# A helical minibinder against a YhcH/YjgK/YiaL family protein

The target is a bacterial protein of the YhcH/YjgK/YiaL family, from Eubacteriales. The site considered here is built mostly of β-strands. It includes a stretch from Asn49 to Thr54, the small residues Ala36 and Gly37, the hydrophobic Leu56, Ile101 and Leu103, and the acidic Glu60, Glu94 and Glu140.

Target sequence: MFFTNIDLAQKYNYLNEKFLAAYEWLKNTDLKSLPAGRYEIIGSDVVANVHEYTTLKIEEKLFEAHDKFFDIQCLVEGVELFGICNRDGLKVNEARPENDIILYEKPEIYGHVILYPGDFIVVAPEDAHMPGCCLDAPAEAKKVVVKVRV

The binder has 69 residues and three helices.

Starting sequence: VNLAAMSREEQLRYLEELVRFIRSSGTISGEERALMLRHAKHARAAYEFGDEDRFYLILRVLNRRAARQ

Predicted structure:
């Protein structure tokens, strides 16, 4: 699936050297056994963060976006509801530029996907996302978030 | 409480104050207490690994949950 605005269709190469390195690392690493932590794939340009976490109810979550990095989010264990929308026109809740994150208020209408183990999603700077949501009730999960420098 | 105005070290100390409240509160159910403590454990790990945005986001959730008590 490739879900974006047509004006962005040619903006990014999702098969460039940084993305290919990320995909190869995700495919060739035993992610279930890998400890939570930070792993450099290509210096600071491609970095995997392994998360062990408890999913949250949607009522407790906001949308987020990043200016300097793409996210590749790959679920390893559990199940996660992942909110998706374009960041354009969203109301800023809090900006934390030192951490490359902006939080947005939820729009009235937005889409979502469900991630199962092995599923992944790529979000560009233009994509606001609301990760880490539970389907029914909070549950333990594990995922890898690969940051790819724009 | 204004989390955004705190330093990283102040935020960690505040997390530990929240944990003390969560453990000792008589109004929090055993199930909710266990859930909040799991979140706090993950926040502490994120801090130690230098994942500052994840640490902050979890701390923000815990702070709101504690304020509802």
């Amino acid at each position: 699936m490739f879900f974006t605005n047509i004006d962005l269709a040619q903006k990014y190469n999702y098969l460039n050297e940084k993305f290919l390195a990320a995909y190869e690392w995700l495919k060739n690493t035993d992610l279930k056994s890998l400890p939570a932590g930070r792993y450099e794939i290509i210096g600071s340009d491609v970095v995997a963060n392994v998360h062990e976490y408890t999913t949250l109810k949607i009522e407790e979550k906001l949308f987020e976006a990043h200016d300097k990095f793409f996210d590749i989010q790959c679920l390893v264990e559990g199940v996660e509801l992942f909110g998706i929308c374009n960041r354009d026109g969203l109301k800023v809740n809090e900006a934390r530029p030192e951490n490359d994150i902006i939080l947005y208020e939820k729009p009235e209408i937005y889409g979502h996907v469900i991630l199962y183990p092995g599923d992944f999603i790529v979000v560009a700077p233009e994509d606001a996302h609301m990760p880490g949501c539970c389907l029914d009730a909070p549950a333990e999960a594990k995922k890898v978030v690969v940051k790819v420098r724009v | 409480v204004n989390l955004a105005a705190m330093s990283r070290e102040e935020q960690l100390r505040y997390l530990e104050e929240l944990v003390r409240f969560i453990r000792s509160s008589g109004t929090i159910s055993g199930e909710e207490r266990a859930l909040m403590l799991r979140h706090a454990k993950h926040a502490r790990a994120a801090y130690e690994f230098g994942d500052e945005d994840r640490f902050y986001l979890i701390l923000r959730v815990l702070n709101r949950r504690a304020a509802r008590q």

Every structure and binding outcome described here is computed, and none has been measured. Each design is compared with its parent, the best sequence up to that point.

## The binder's helical faces

The starting binder cannot be placed on the target with confidence, so its residues have no assignable contacts. The first design changes two of them in helix 2, with H39Y and F49I. Predicted affinity is about the same. With a larger ring at one position and a branched side chain at the other, the placement remains uncertain, and neither change is kept.

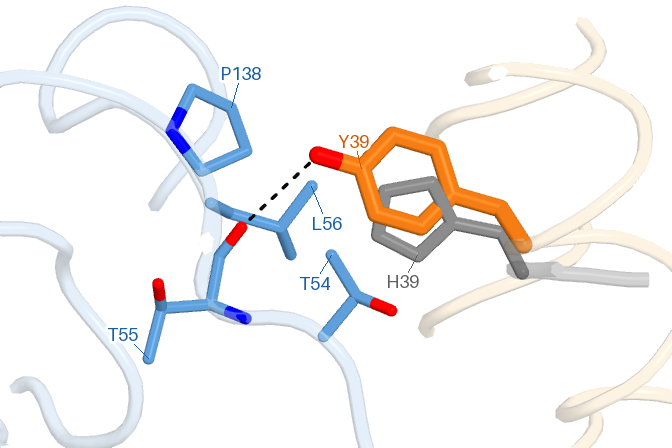
Binder change H39Y near target Thr54, Leu56 and Pro138, with the old side chain gray, the new one orange and target residues blue. The close-ups each come from a single predicted structure, whose polar contacts are dashed; the text goes by what most predictions agree on, which may be fewer bonds.

D53Y and R60T replace two charged residues of helix 3, neither with an established partner. The calculation disfavors the pair. No reliable binding mode emerges, so contacts cannot explain the decline.

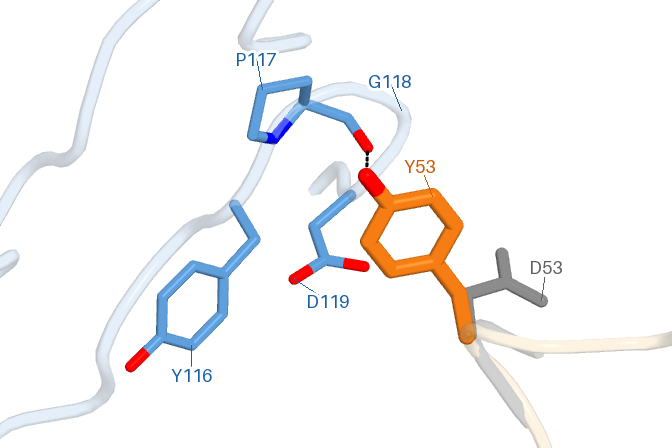
D53Y near target Tyr116, Pro117 and Asp119, with the parent laid onto the new pose.

Q11E adds an acid to helix 1, while R38K exchanges one base for another in helix 2, again at positions with no defined contacts. Predicted binding is essentially unchanged. The docking stays unresolved, and the parent is retained.

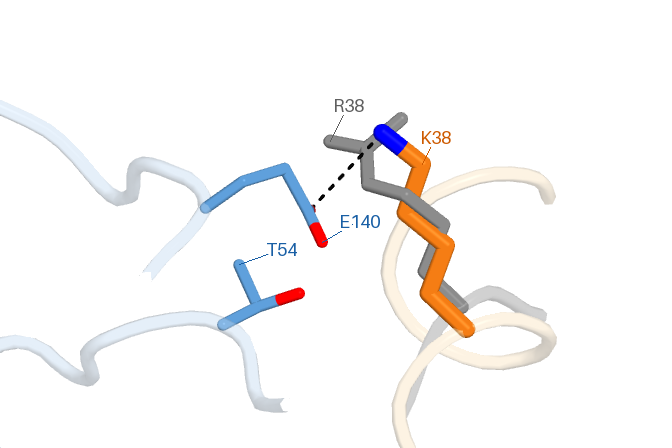
Binder change R38K beside target Thr54 and Glu140.

D51K and Y56K put lysines in place of a loop aspartate and a helix 3 tyrosine, whose partners are likewise undetermined. Together they are predicted to weaken binding. The added positive charge does not settle the binder on the target, despite the site's many acids.

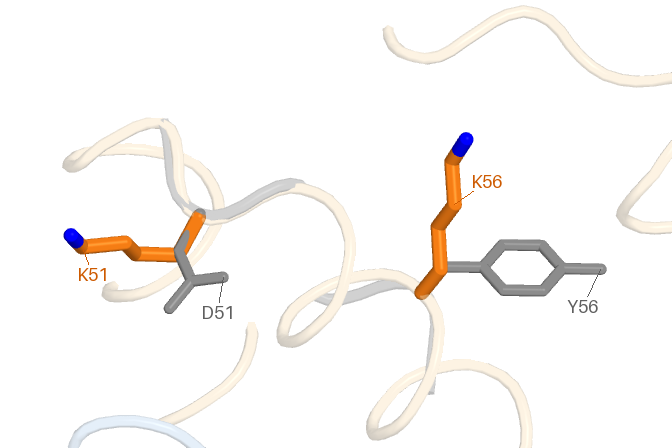
D51K and Y56K, with the parent laid onto the new pose and no target residue close enough to draw.

R54M and Y56L substitute aliphatic side chains at two helix 3 positions, still without a parent pose to consult. Predicted affinity is lower, and the modelled complex is too uncertain to supply a reason.

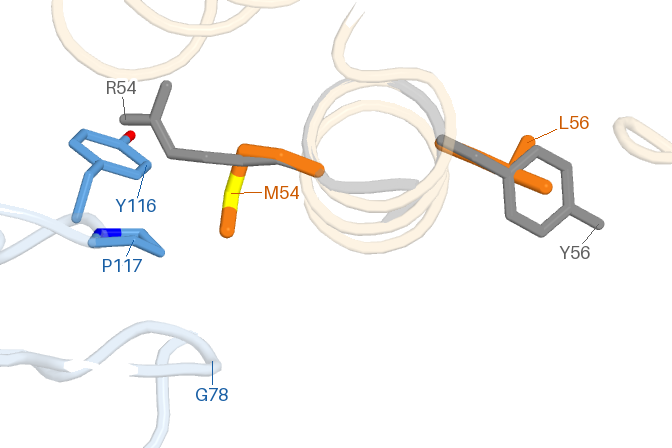
R54M and Y56L near target Gly78, Tyr116 and Pro117, with the parent superposed on the new pose.

D51Q neutralizes the loop aspartate, and L57H makes a helix 3 position more polar; neither old residue has a known contact. This design is disfavored by the calculation. It too lacks a dependable placement, and the starting sequence remains the parent.

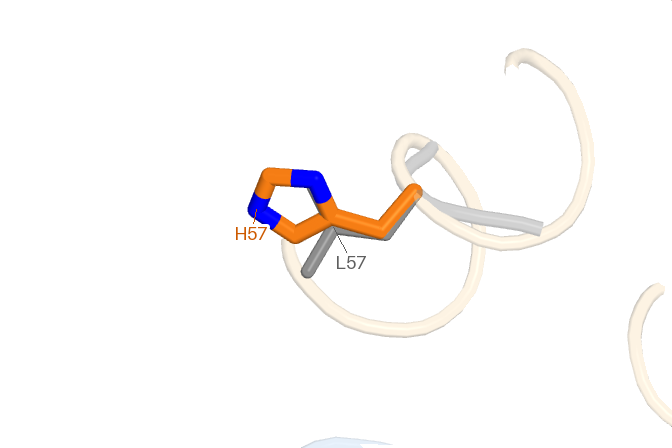
L57H, with the parent superposed on the new pose and no target residue within drawing range.

## Helix 3 and the preceding loop

R54E and R65K replace two helix 3 arginines with no assigned partners, reversing one charge and conserving the other. The pair is predicted to strengthen binding greatly, and this design becomes the parent.

The binder now adopts a well-defined position. Its Glu54 lies against target His51, and its Lys65 forms a salt bridge with target Glu60. A glutamate plausibly suits the histidine and the generally acidic site's local geometry better than a long arginine does, but the changes arrive together and neither can take sole credit.

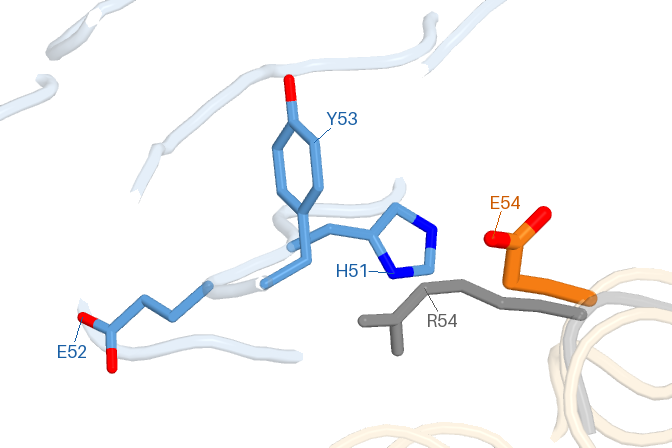
R54E beside target His51, Glu52 and Tyr53.

The next design combines F49V and D53Y. In the parent, binder Phe49 spreads across target Ala36, Gly37, Arg38, Asn49 and His51, while binder Asp53 touches target Ile101 and pairs with Lys147. Predicted affinity is far lower.

Binder Val49 reaches only target Gly37. The new tyrosine hydrogen-bonds to target Glu64 and contacts His66 and Ile101, but the salt bridge is gone, as are hydrogen bonds elsewhere to target Asn49, His51 and Thr54. Glycine leaves backbone exposed for a flat ring to cover, and valine is probably too short to do the same.

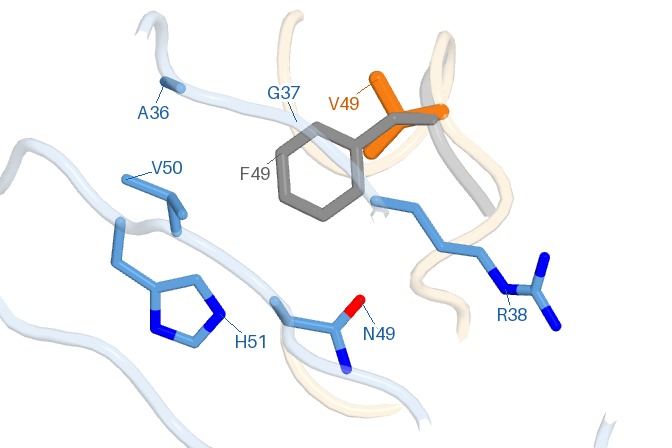
Binder change F49V against target Ala36 to Arg38 and Asn49 to His51.

H42F and D51Y alter both of the binder's hydrogen-bond partners for target His51. Binder His42 also rests on target Tyr53, and binder Asp51 also bonds to target Asn49. The changes are predicted to weaken binding.

Binder Phe42 touches target His51 and Tyr53 but cannot hydrogen-bond through its ring. Binder Tyr51 bonds instead to the backbone of target Gly37 and Val50, while the neighboring Phe49 loses much of its footprint. The new bonds apparently fail to repay the disruption around target His51.

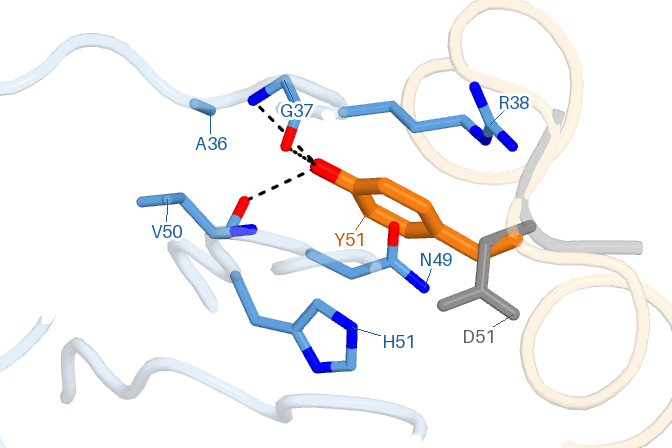
Binder change D51Y near target Gly37, Asn49, Val50 and His51.

## Helix 2 and the target's strands

R38H and F49R act on separate parts of helix 2. Binder Arg38 hydrogen-bonds to target Thr54 and pairs with Glu140, and binder Phe49 covers the patch around target Gly37. The calculation strongly disfavors this design. The binder no longer has a reliable placement, perhaps because two points of attachment are disturbed at once.

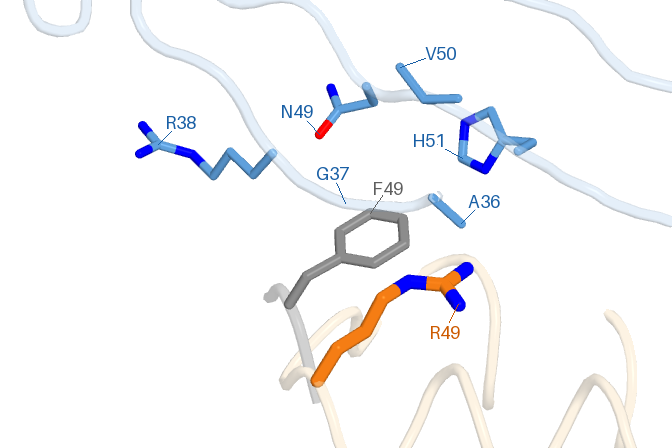
Binder change F49R with target Gly37, Arg38, Asn49 and His51.

L35M replaces a leucine resting on target Pro138, and D51V replaces the aspartate bonded to target Asn49 and His51. Predicted affinity falls sharply.

Binder Met35 keeps the proline contact. Binder Val51 touches target Asn49 but makes neither hydrogen bond, and binder Phe49 again withdraws from target Arg38, Asn49 and His51. The same withdrawal accompanies tyrosine at binder position 51, suggesting that the aspartate both binds the strand and helps seat the nearby ring.

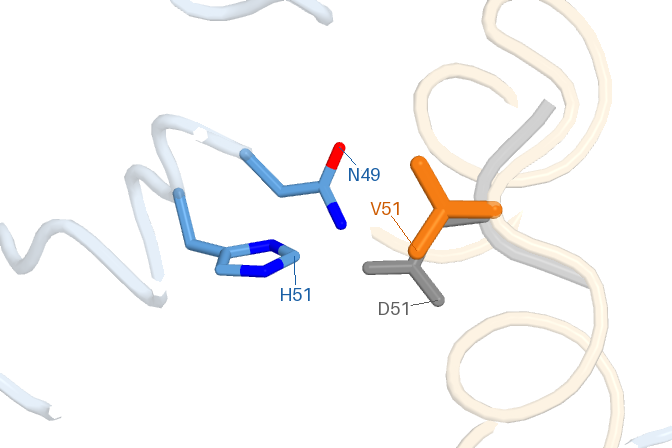
Binder change D51V beside target Asn49 and His51.

H42N is then paired with F49R, changing the histidine that meets target His51 and Tyr53 and the ring that lies over target Gly37. Binding is predicted to be much weaker.

Binder Asn42 only grazes target Glu52 to Thr54, binder Arg49 contacts just target Gly37, and binder Asp51 lets go of target Asn49. Asparagine may lack the histidine's reach, and a positive side chain is probably a poor neighbor for target Arg38.

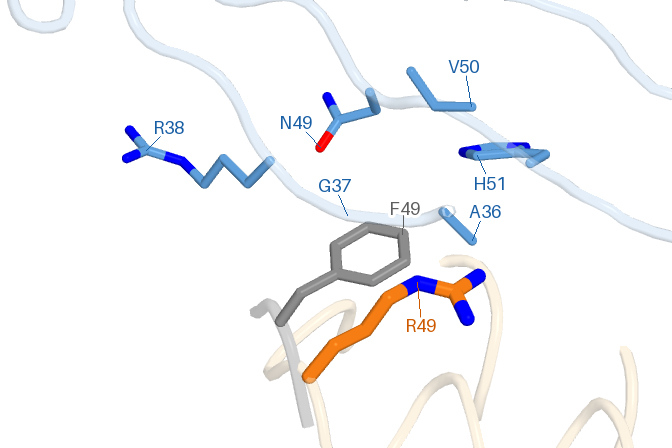
Binder change F49R near target Ala36 to Arg38 and Asn49 to His51.

## The rim and center of the site

A4Q enlarges a loop residue that brushes target Glu94 and Arg96, while H39S shrinks one that lies against target Thr54 and Leu56. The combination is disfavored by the calculation.

Binder Gln4 gains a hydrogen bond to target Glu94, but binder Ser39 scarcely reaches target Leu56, and binder Glu52 loses its bond to target Asn99. A polar bond at the rim, where water competes, may be worth less than the lost packing.

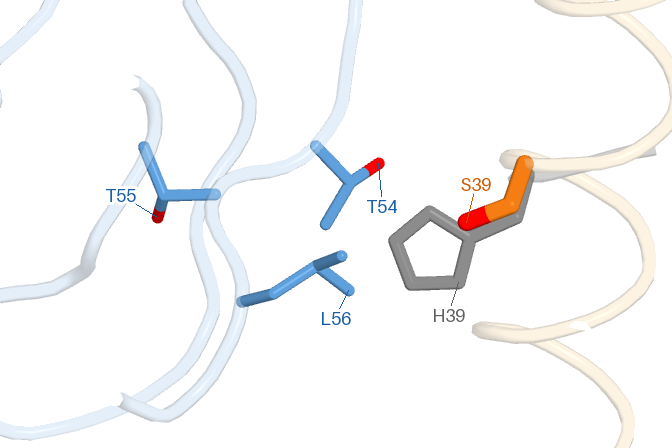
H39S beside target Thr54, Thr55 and Leu56.

Q11L and E54Q change a glutamine at the fringe of target Arg96 and the glutamate lying against target His51. Predicted affinity is much lower.

Both new residues keep those contacts. However, binder His42 shifts its hydrogen bonding from target His51 to Glu140 and the Glu52 backbone, and binder Arg38 loses its bond to target Thr54. Since glutamine preserves glutamate's shape, the missing charge near target His51 is a plausible cause, although this pair does not isolate it.

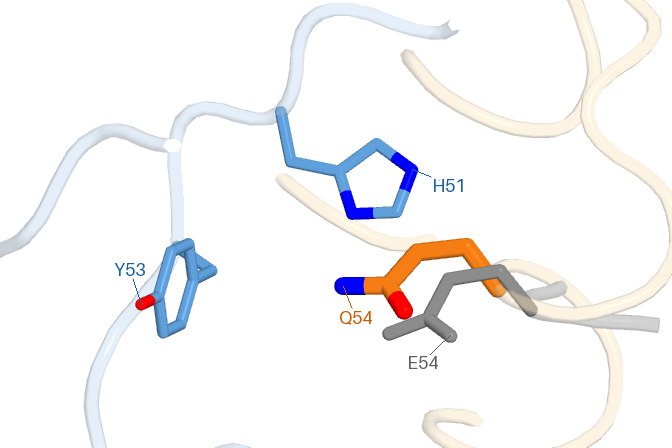
E54Q beside target His51 and Tyr53.

F49N and L57D make two hydrophobic positions polar: the ring over target Gly37 and the leucine seated on target Ile101 and Leu103. They are predicted to weaken binding severely.

Binder Asn49 retains only the contact with target Gly37. Binder Asp57 leaves the hydrophobic pair for a salt bridge with target Lys61, and hydrogen bonds to target Asn49, His51 and Thr54 disappear. The added ion pair seems a poor exchange for two areas of nonpolar packing.

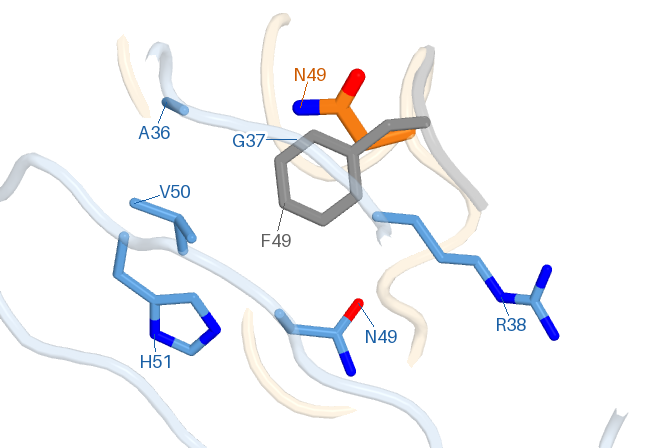
Binder change F49N against target Gly37, Arg38, Asn49 and His51.

## Helix 1

Q11L returns, now with L15F. Binder Gln11 only skims target Arg96, and binder Leu15 has no persistent target contact. The calculation favors this design, which becomes the parent.

Neither new side chain engages the target more closely. Elsewhere, binder Asp53 leaves target Ile101 and takes over from binder Glu52 in bonding to target Asn99, while binder Arg38 loses its bond to target Thr54. These contacts do not clearly explain the gain; better packing within the binder is one possibility. Because Leu11 is tolerated here, E54Q becomes the likelier cause of the earlier loss.

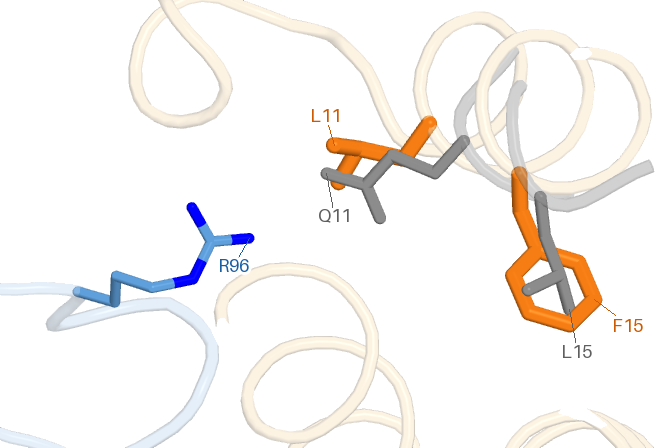
Q11L and L15F with target Arg96.

R8E and R23E reverse two charges on helix 1, at positions without lasting target contacts. Predicted affinity stays about level, and the parent is kept. Neither glutamate engages the target, which probably explains the tolerance, though binder Asp53 moves back from target Asn99 to Ile101.

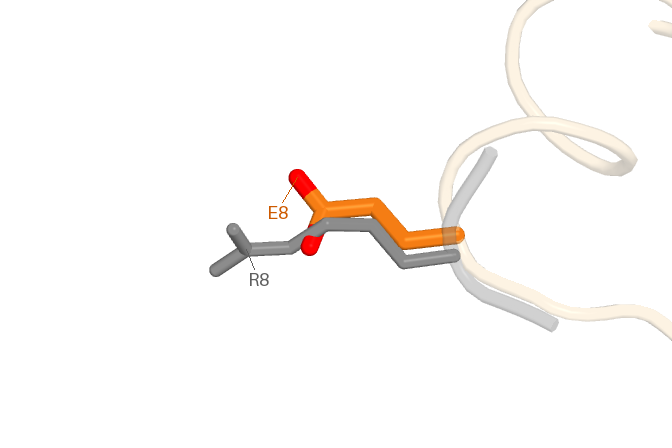
R8E, with no target residue close enough to draw.

## The whole interface

The best design overall carries Q11L, L15F, R54E and R65K. It has a confidently modelled interface and is predicted to bind far better than the starting sequence.

Final sequence: VNLAAMSREELLRYFEELVRFIRSSGTISGEERALMLRHAKHARAAYEFGDEDEFYLILRVLNRKAARQ

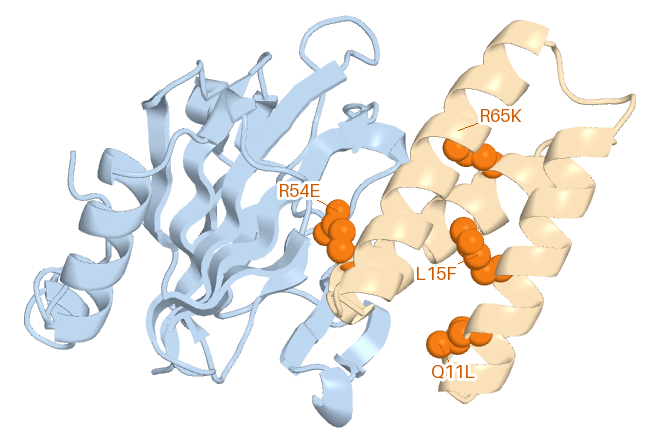
The final complex, with the target pale blue, the binder pale orange and the side chains that differ from the start as orange spheres.

The predictions favor a binder organized around target His51, with the caution that every change was made as one of a pair. On the binder, His42 and Asp51 supply hydrogen bonds to that histidine, Glu54 places an acid beside it, and Phe49 lays an aromatic ring over the adjoining surface at target Gly37.

Around this center, the preferred designs keep a hydrophobic Leu57 on target Ile101 and Leu103, and a side chain as large as His39 against target Thr54 and Leu56. Basic binder residues meet the target's acids: Arg38 pairs with Glu140, Arg60 with Glu94, and Lys65 and Arg68 with Glu60. In helix 1, the hydrophobic combination of Leu11 and Phe15 is favored despite little direct contact.

The predictions argue against small or polar replacements for binder Phe49, against giving up the hydrogen bonds of His42 and Asp51 or the charge of Glu54, and against an acid in place of Leu57. In these models, new polar contacts elsewhere do not make up for disturbing the arrangement around target His51.